A phenylalanine on one strand of the target, a DUF1840 domain-containing protein from Betaproteobacteria, lay amid several side chains of the starting binder, a 125-residue nanobody.

Target sequence: MAALVHFESRIGNLIMFRHHATQLLKIMGLSGEVPSAILPDEISVALSRAREHPSLKDSLKDENKPTNNDNNIDLNTRAKPLFDLLERAKSRNCEVMWR

Starting nanobody: QVQLVESGGGSVQAGGSLRLSCAASGTTLRNYVVGWFRQAPGKEREGVAALMTLNGETYYADSVKGRFTVSLDNAKNTVYLQMNSLKPEDTALYYCAAQSIYYDSSSYTGDYRYWGQGTQVTVSA

Computed backbone of the complex, before any changes:
């Protein structure tokens, strides 16, 4: 039931709720398909697309923006663990897969 | 090492409320997904709610959305499921389960590694 996406890499693993994982993947300019992968050479562009995306850019501008307990937690807060994984994977030249 | 113990189940009339507790020992529930599942007789187990303890992100099944709320008390290392406006259809054995979100692939064998024993909820018409 509670659909989870597992991001896996040589340098670390991370679980996220599927809905939020696919949202972030699409913000990065990826299809959001599960399973899929990103090569280390593709990570820099993906992160740039996400950081410039209106949804994430607007979140960064307002610390007082209402966050809520249901499904409206700030997108930047949800993104940080995945972006940290991707930054590490980029620096270590590792692919990241998800299923 | 990690143990989850559910409590708070019982019998209640339709429209009533119950709060389930999932007390964890052997780890601090930091960086976990904690899920609540239920299984009624003759039905498959289904997930009803989940909490990402790192950031407070939640998930609710459509059948319980707006009626159930999941939360964490860090000081007690306990996740709660507040169940309001209970219906007979909510009658089931309720389980909590937990999984570290930064898991080691060599030790991971399923979606949730740790499970409680379950606590019964019975809702009378």
């Amino acid at each position: 039931m509670a659909a989870l996406v597992h991001f896996e890499s040589r340098i670390g693993n991370l679980i996220m709720f599927r809905h939020h994982a696919t949202q972030l993947l699409k913000i990065m300019g990826l299809s959001g398909e599960v399973p899929s992968a990103i090569l280390p050479d593709e990570i820099s562009v993906a992160l740039s697309r996400a950081r410039e995306h209106p949804s994430l850019k607007d979140s960064l501008k307002d610390e007082n923006k209402p966050t809520n307990n249901d499904n409206n937690i700030d997108l930047n807060t949800r993104a940080k663990p995945l972006f940290d994984l991707l930054e590490r994977a980029k620096s270590r030249n590792c692919e990241v897969m998800w299923r | 090492q990690v143990q989850l113990v559910e409590s708070g189940g019982g019998s209640v009339q339709a429209g009533g409320s119950l709060r389930l507790s999932c007390a964890a020992s052997g780890t601090t529930l930091r960086n976990y997904v904690v899920g609540w599942f239920r299984q009624a007789p003759g039905k498959e187990r289904e997930g009803v709610a989940a909490l990402m303890t790192l950031n407070g992100e939640t998930y609710y099944a459509d059948s319980v959305k707006g009626r159930f709320t999941v939360s964490l008390d860090n000081a007690k290392n306990t996740v709660y499921l507040q169940m309001n406006s209970l219906k007979p259809e909510d009658t089931a054995l309720y389980y909590c389960a937990a999984q570290s979100i930064y898991y080691d692939s060599s030790s991971y064998t399923g979606d949730y590694r740790y499970w409680g024993q379950g606590t019964q909820v019975t809702v009378s018409a």

That residue, the target's Phe17, was met mainly by the nanobody's CDR2 loop, while CDR3 lay along the target's Asn13 to Ile15. Numbering is sequential along each chain and follows no antibody scheme. Each step made substitutions in the parent, the best design up to that point. All structures and outcomes here were computed, with predictions rather than assays deciding each comparison.

## Step 1: Asn55 to Met

The binder's Asn55, in CDR2, only grazed the target's Ile73, Thr77 and Arg78. The predicted effect of Asn55 to Met on binding was favorable, and this design became the parent. Methionine packed against all three and reached Pro81. A longer, nonpolar side chain probably covered this surface better than a short amide could.

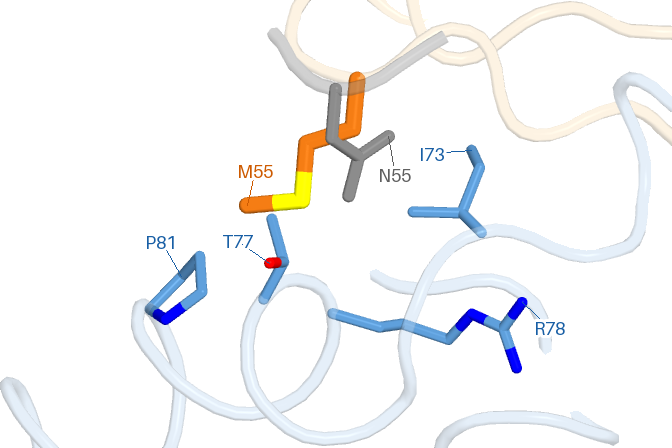
Asn55 to Met beside the target's Ile73, Thr77, Arg78 and Pro81, with the old side chain gray, the new one orange and target residues blue. The close-ups each come from a single predicted structure, whose polar contacts are dashed; the text counts only contacts that most of the models share.

## Step 2: Tyr103 to Gly, Ser106 to Tyr

In CDR3, Tyr103 lay against the target's His6, Asn13 and Ile15 and hydrogen-bonded to His6 and Glu8, while Ser106 had no consistent contact. The model suggested that the pair left affinity lower than before, so the parent stayed. Gly103 merely brushed Asn13, and Tyr106 found no lasting partner. Losing the ring and its hydrogen bonds was the likelier cause.

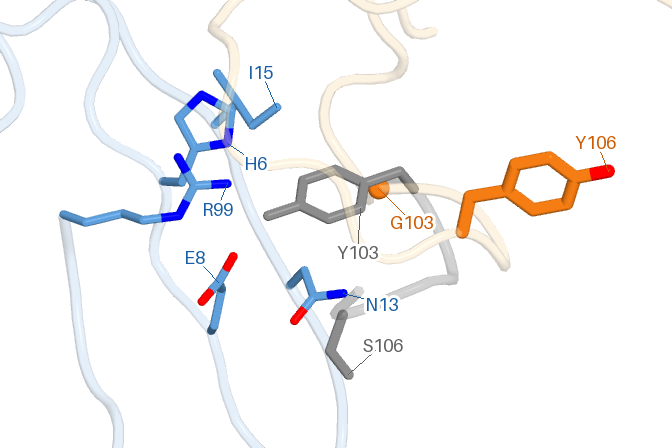
Tyr103 to Gly and Ser106 to Tyr, with the target's His6, Glu8, Asn13 and Ile15.

## Step 3: Met52 to Trp, Gly56 to Phe

Met52 rested on the target's Ile15, Met16 and Phe17, and Gly56 skimmed Asp70 and Ile73. Per the model, these CDR2 substitutions probably impaired recognition, and they were dropped. Trp52 traded packing on Ile15 for a hydrogen bond to its backbone, Phe56 made only glancing contacts, and the binder's Met55 lost Ile73. Two large rings may have crowded the loop.

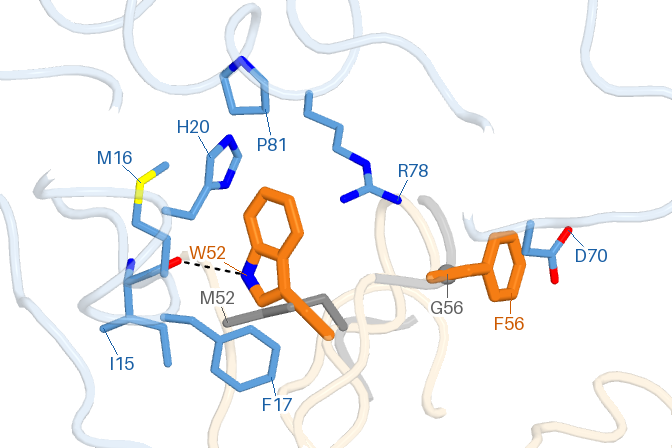
Met52 to Trp and Gly56 to Phe, with the target's Ile15, Met16, Phe17 and Asp70.

## Step 4: Gly56 to Gln, Thr58 to Ser

Gly56 had little contact, and Thr58 hydrogen-bonded to the target's Asn71. The computed effect of the pair on binding was favorable, and both were carried forward. Gln56 lightly touched Thr77 and Arg78, and Ser58 brushed Phe17 and His19. Larger changes came nearby: the binder's Leu54 gained Pro81, Val33 gained Phe17, and Met55 exchanged Ile73 and Thr77 for Met16. The loop may have settled into a better position, though neither substitution could be credited alone.

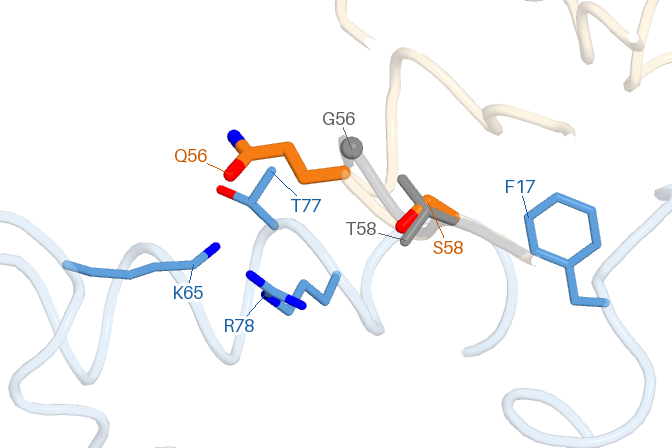
Gly56 to Gln and Thr58 to Ser near the target's Phe17, Thr77 and Arg78, with the old binder overlaid on the new pose.

## Step 5: Ser58 to Val, Tyr103 to Trp

Ser58 sat at the fringe of the interface, while Tyr103 packed on the target's His6, Glu8, Asn13 and Ile15 and hydrogen-bonded to Glu8. The model suggested that the pair left affinity far lower than before, and neither was kept. Val58 remained peripheral. Trp103 added Leu14 but lost the bond to Glu8, hinting that tyrosine's hydroxyl mattered more than extra ring surface.

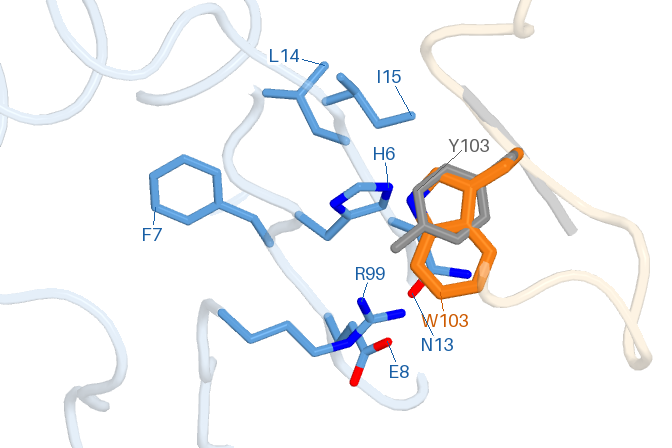
Tyr103 to Trp among the target's His6, Glu8, Asn13, Leu14 and Ile15.

## Step 6: Glu57 to Ser, Ile101 to Leu

Glu57 packed on the target's Phe17 and His20, hydrogen-bonded to His19 and formed a salt bridge with Arg78. Ile101 lay on Leu14 and made a backbone hydrogen bond with Ile15. Per the model, the pair probably weakened recognition, so the parent stood. Leu101 kept the backbone bond but shifted its packing to Ile15. Ser57 hydrogen-bonded to His20 and Arg78, yet a neutral hydroxyl could not form the salt bridge, a plausible source of the loss.

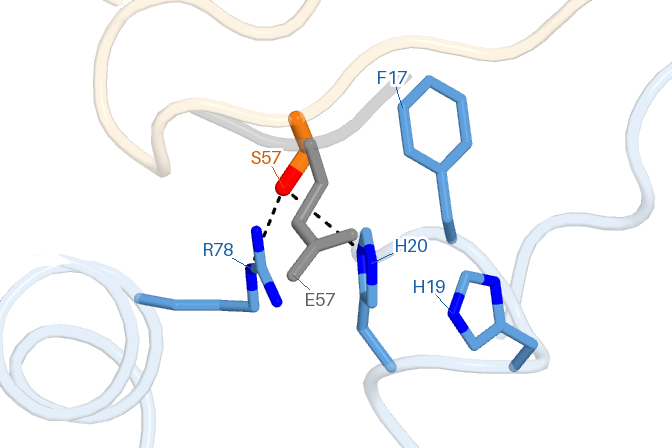
Glu57 to Ser with the target's Phe17, His19, His20 and Arg78.

## Step 7: Ser58 to Asp, Tyr102 to Trp

Ser58 grazed the target's Phe17 and His19, and Tyr102 in CDR3 rested on Leu14. The predicted effect on binding was strongly detrimental, and the pair was discarded. Asp58 only brushed Phe17, while Trp102 kept Leu14 and added Pro81. These contacts did not explain the drop.

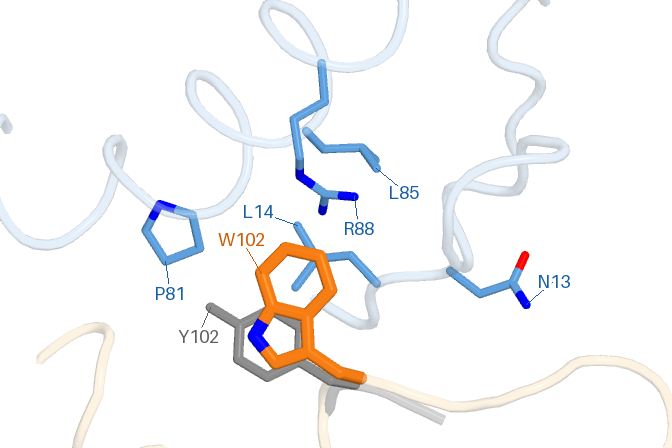
Tyr102 to Trp beside the target's Leu14 and Pro81.

## Step 8: Tyr102 to Arg

Here Tyr102, which covered the target's Leu14, was changed alone. The model suggested that arginine left affinity much lower than before, so tyrosine stayed. Arg102 made only faint contact with Asn13, Leu14 and Pro81, and the salt bridge from the binder's Glu57 to Arg78 disappeared. A flexible, charged chain was probably a poor cover for leucine.

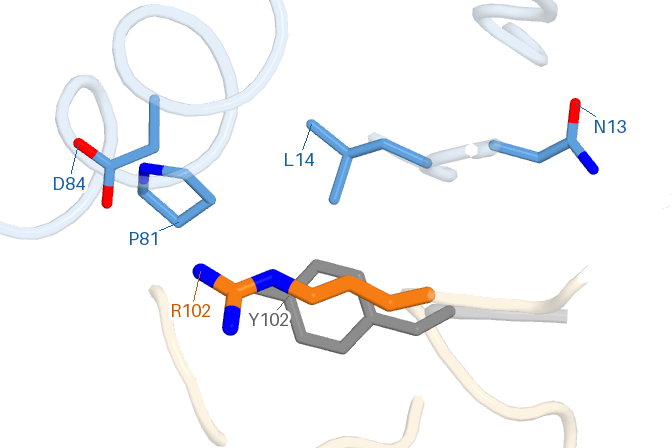
Tyr102 to Arg near the target's Asn13, Leu14 and Pro81.

## Step 9: Ser58 to Trp, Tyr103 to Met

Ser58 had only light contacts, whereas Tyr103 spanned the target's His6, Glu8, Asn13 and Ile15. Per the model, the pair probably impaired recognition, and it was not retained. Trp58 gained nothing for its size. Met103 held no stable contact, and the binder's Tyr108 lost His6. Nonpolar bulk apparently could not replace a ring with a polar tip.

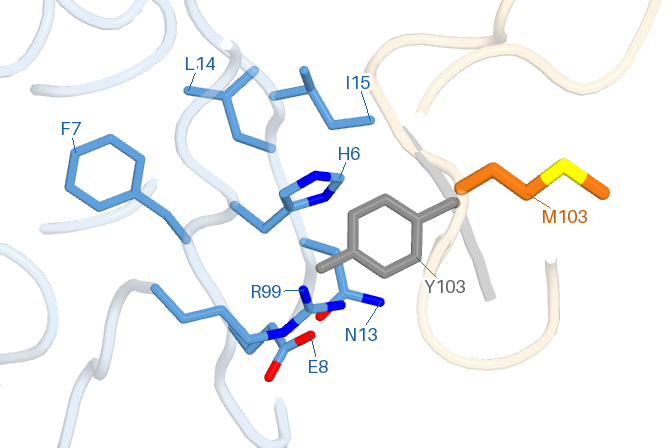
Tyr103 to Met with the target's His6, Glu8, Asn13 and Ile15.

## Step 10: Tyr103 to Ser, Ser105 to Val

Tyr103 hydrogen-bonded to the target's Glu8 and, through its backbone, to Asn13, which Ser105 also grazed. The modelled effect on binding was sharply detrimental, leaving the parent in place. Ser103 scarcely reached Asn13 and Ile15, Val105 had no steady partner, and the binder's Tyr108 lost His6 and Ile15. A hydroxyl seemed of little use without the ring to carry it to Glu8.

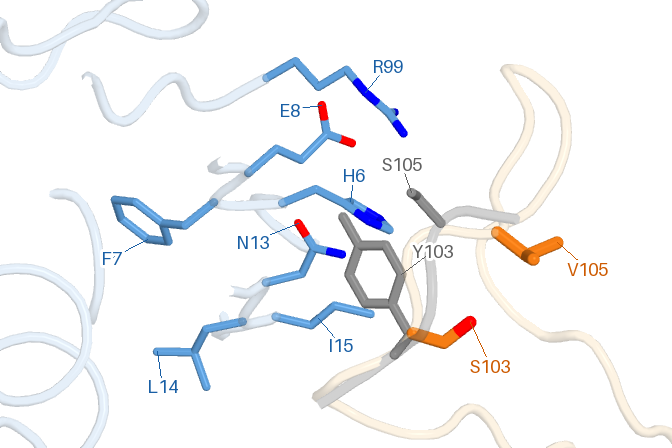
Tyr103 to Ser and Ser105 to Val, with the target's His6, Glu8, Asn13 and Ile15.

## Step 11: Met55 to Asn

This substitution restored the starting residue where Met55 now packed on the target's Met16, His20, Arg78 and Pro81. The model suggested that it left affinity lower than before, so methionine was kept. Asn55 just skimmed Thr77 and Arg78, and the binder's Leu54 lost Pro81. This mirrored step 1 and again pointed to a need for nonpolar reach.

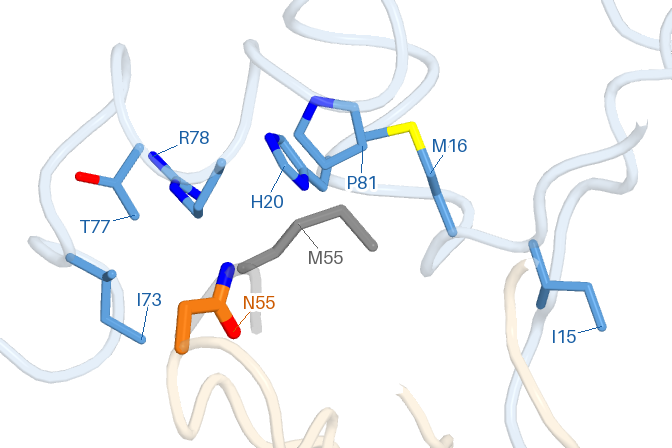
Met55 to Asn with the target's Met16, His20, Thr77, Arg78 and Pro81.

## Step 12: Glu57 to Gly

Glu57 linked the target's Phe17, His19, His20 and Arg78. Per the model, glycine there probably impaired recognition severely, and it was rejected. Only a slight touch on Phe17 remained, and the binder's Leu54 and Met55 each lost a contact. Glutamate likely supplied both packing and charge pairing, and the milder loss in step 6 was consistent with serine preserving some contacts.

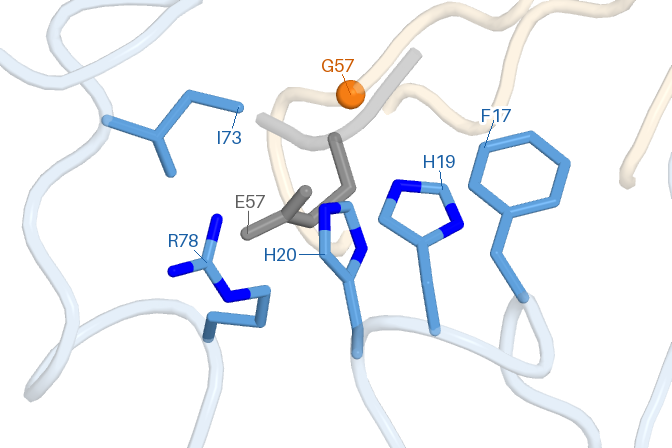
Glu57 to Gly with the target's Phe17, His19, His20 and Arg78.

## Step 13: Ser58 to Glu, Tyr103 to Trp

Ser58 lay loosely by the target's Phe17 and His19, and Tyr103 held its hydrogen bond to Glu8. The predicted effect on binding was heavily detrimental, and the parent was unchanged. Glu58 stayed marginal, while Trp103 again gained Leu14 and gave up the Glu8 bond. The repeat with a different companion cast more suspicion on tryptophan.

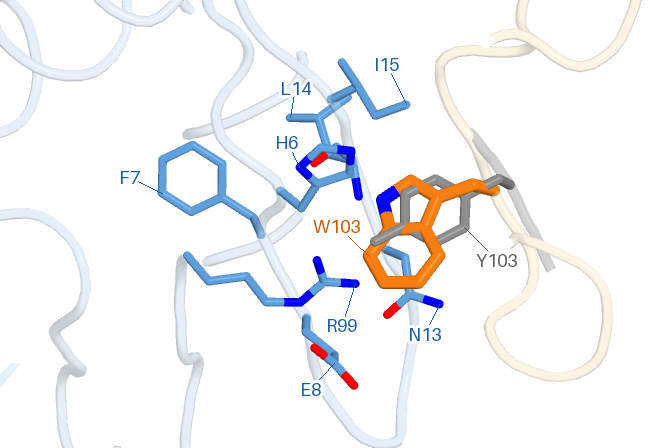
Tyr103 to Trp beside the target's His6, Glu8, Asn13, Leu14 and Ile15.

## Step 14: Ser105 to Lys, Tyr112 to Phe

In CDR3, Ser105 brushed the target's Asn13, and Tyr112 packed on Met1. The model suggested that the pair left affinity higher than before, and this design became the parent. Lys105 lay against Glu8 and formed a salt bridge with it, while Phe112 moved onto Leu4. Both the charge pairing and the nonpolar contact could have helped, and their shares were not separated.

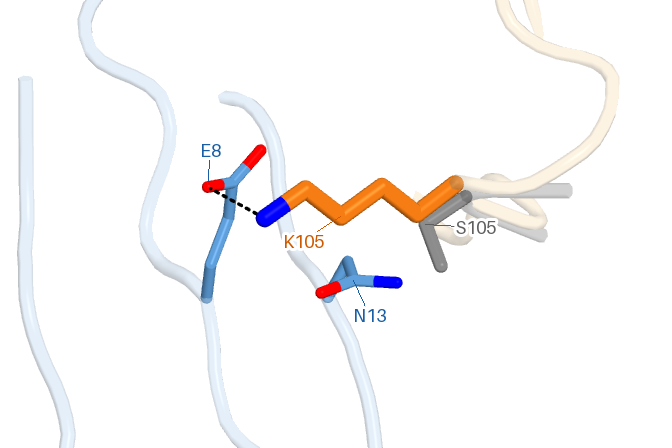
Ser105 to Lys with the target's Glu8 and Asn13.

## Step 15: Ala50 to Trp, Met55 to Leu

In CDR2, Ala50 touched the target's Phe17, and Met55 packed on Met16, His20 and Pro81. Per the model, the pair probably weakened recognition, so neither was adopted. Trp50 added Ala3, but Leu55 lay on Thr77 and Arg78 instead of methionine's partners, and the binder's Val33 lost Phe17. The bulky indole may have displaced the loop, or branched leucine may have lacked methionine's reach.

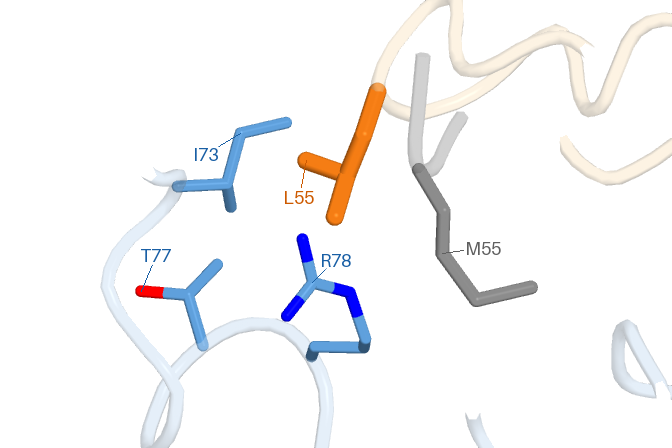
Met55 to Leu near the target's Ile73, Thr77 and Arg78, with the old binder overlaid on the new pose.

## Step 16: Tyr59 to Pro, Tyr103 to Trp

Tyr59 in CDR2 covered the target's Met1, Ala3 and Phe17, while Tyr103 lay across His6, Glu8 and Asn13 to Ile15. The computed effect on binding was strongly detrimental, and the parent was retained. Pro59 kept Phe17 but exchanged Met1 and Ala3 for Ala2. Trp103 hydrogen-bonded to the backbone of Phe7 and Leu14, yet again not to Glu8. That loss, the missing ring at 59 or proline's rigidity could each have contributed.

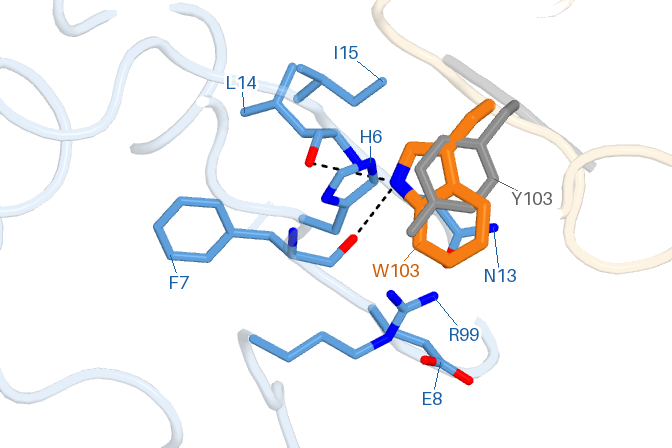
Tyr103 to Trp with the target's His6, Phe7, Glu8, Asn13 and Leu14.

## What the predictions favor

The best design came from step 14 and carried Met55, Gln56, Ser58, Lys105 and Phe112. It was predicted to bind far better than the starting nanobody, with a confidently modelled interface.

Final sequence: QVQLVESGGGSVQAGGSLRLSCAASGTTLRNYVVGWFRQAPGKEREGVAALMTLMQESYYADSVKGRFTVSLDNAKNTVYLQMNSLKPEDTALYYCAAQSIYYDKSSYTGDFRYWGQGTQVTVSA

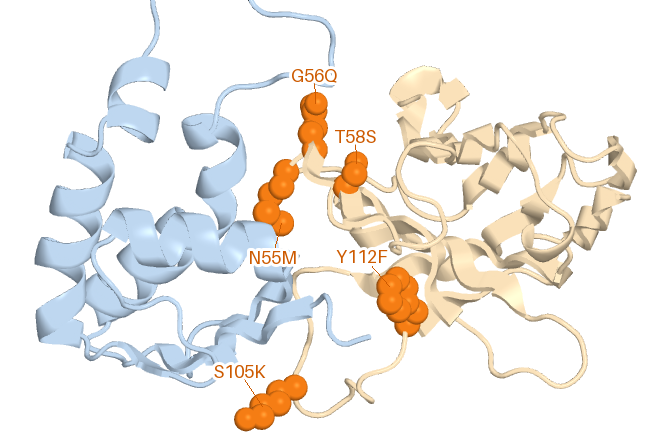
The whole final complex, with the target pale blue, the binder pale orange and side chains that differ from the start as orange spheres.

Around the target's Phe17, the predictions favored a cluster of the binder's Val33, Ala50, Met52 and Tyr59, and designs with tryptophan at 50 or 52 fared worse. Single substitutions gave the firmest guidance. Position 55 preferred a long, flexible, nonpolar chain against Met16, His20 and Pro81. Position 57 preferred glutamate, reaching His19 and Arg78, and position 102 preferred tyrosine to a charged chain over Leu14.

In CDR3, the favored designs kept the backbone bond from Ile101 to the target's Ile15 and met Glu8 with both Tyr103 and Lys105. Every design that replaced Tyr103 fared worse, although each also carried a second substitution. Gln56 with Ser58, and Lys105 with Phe112, were supported only as pairs. Overall, the predictions argued against shortening the side chains at 55 and 57, giving up the polar contacts to Glu8 and Arg78, or adding large rings simply to gain surface.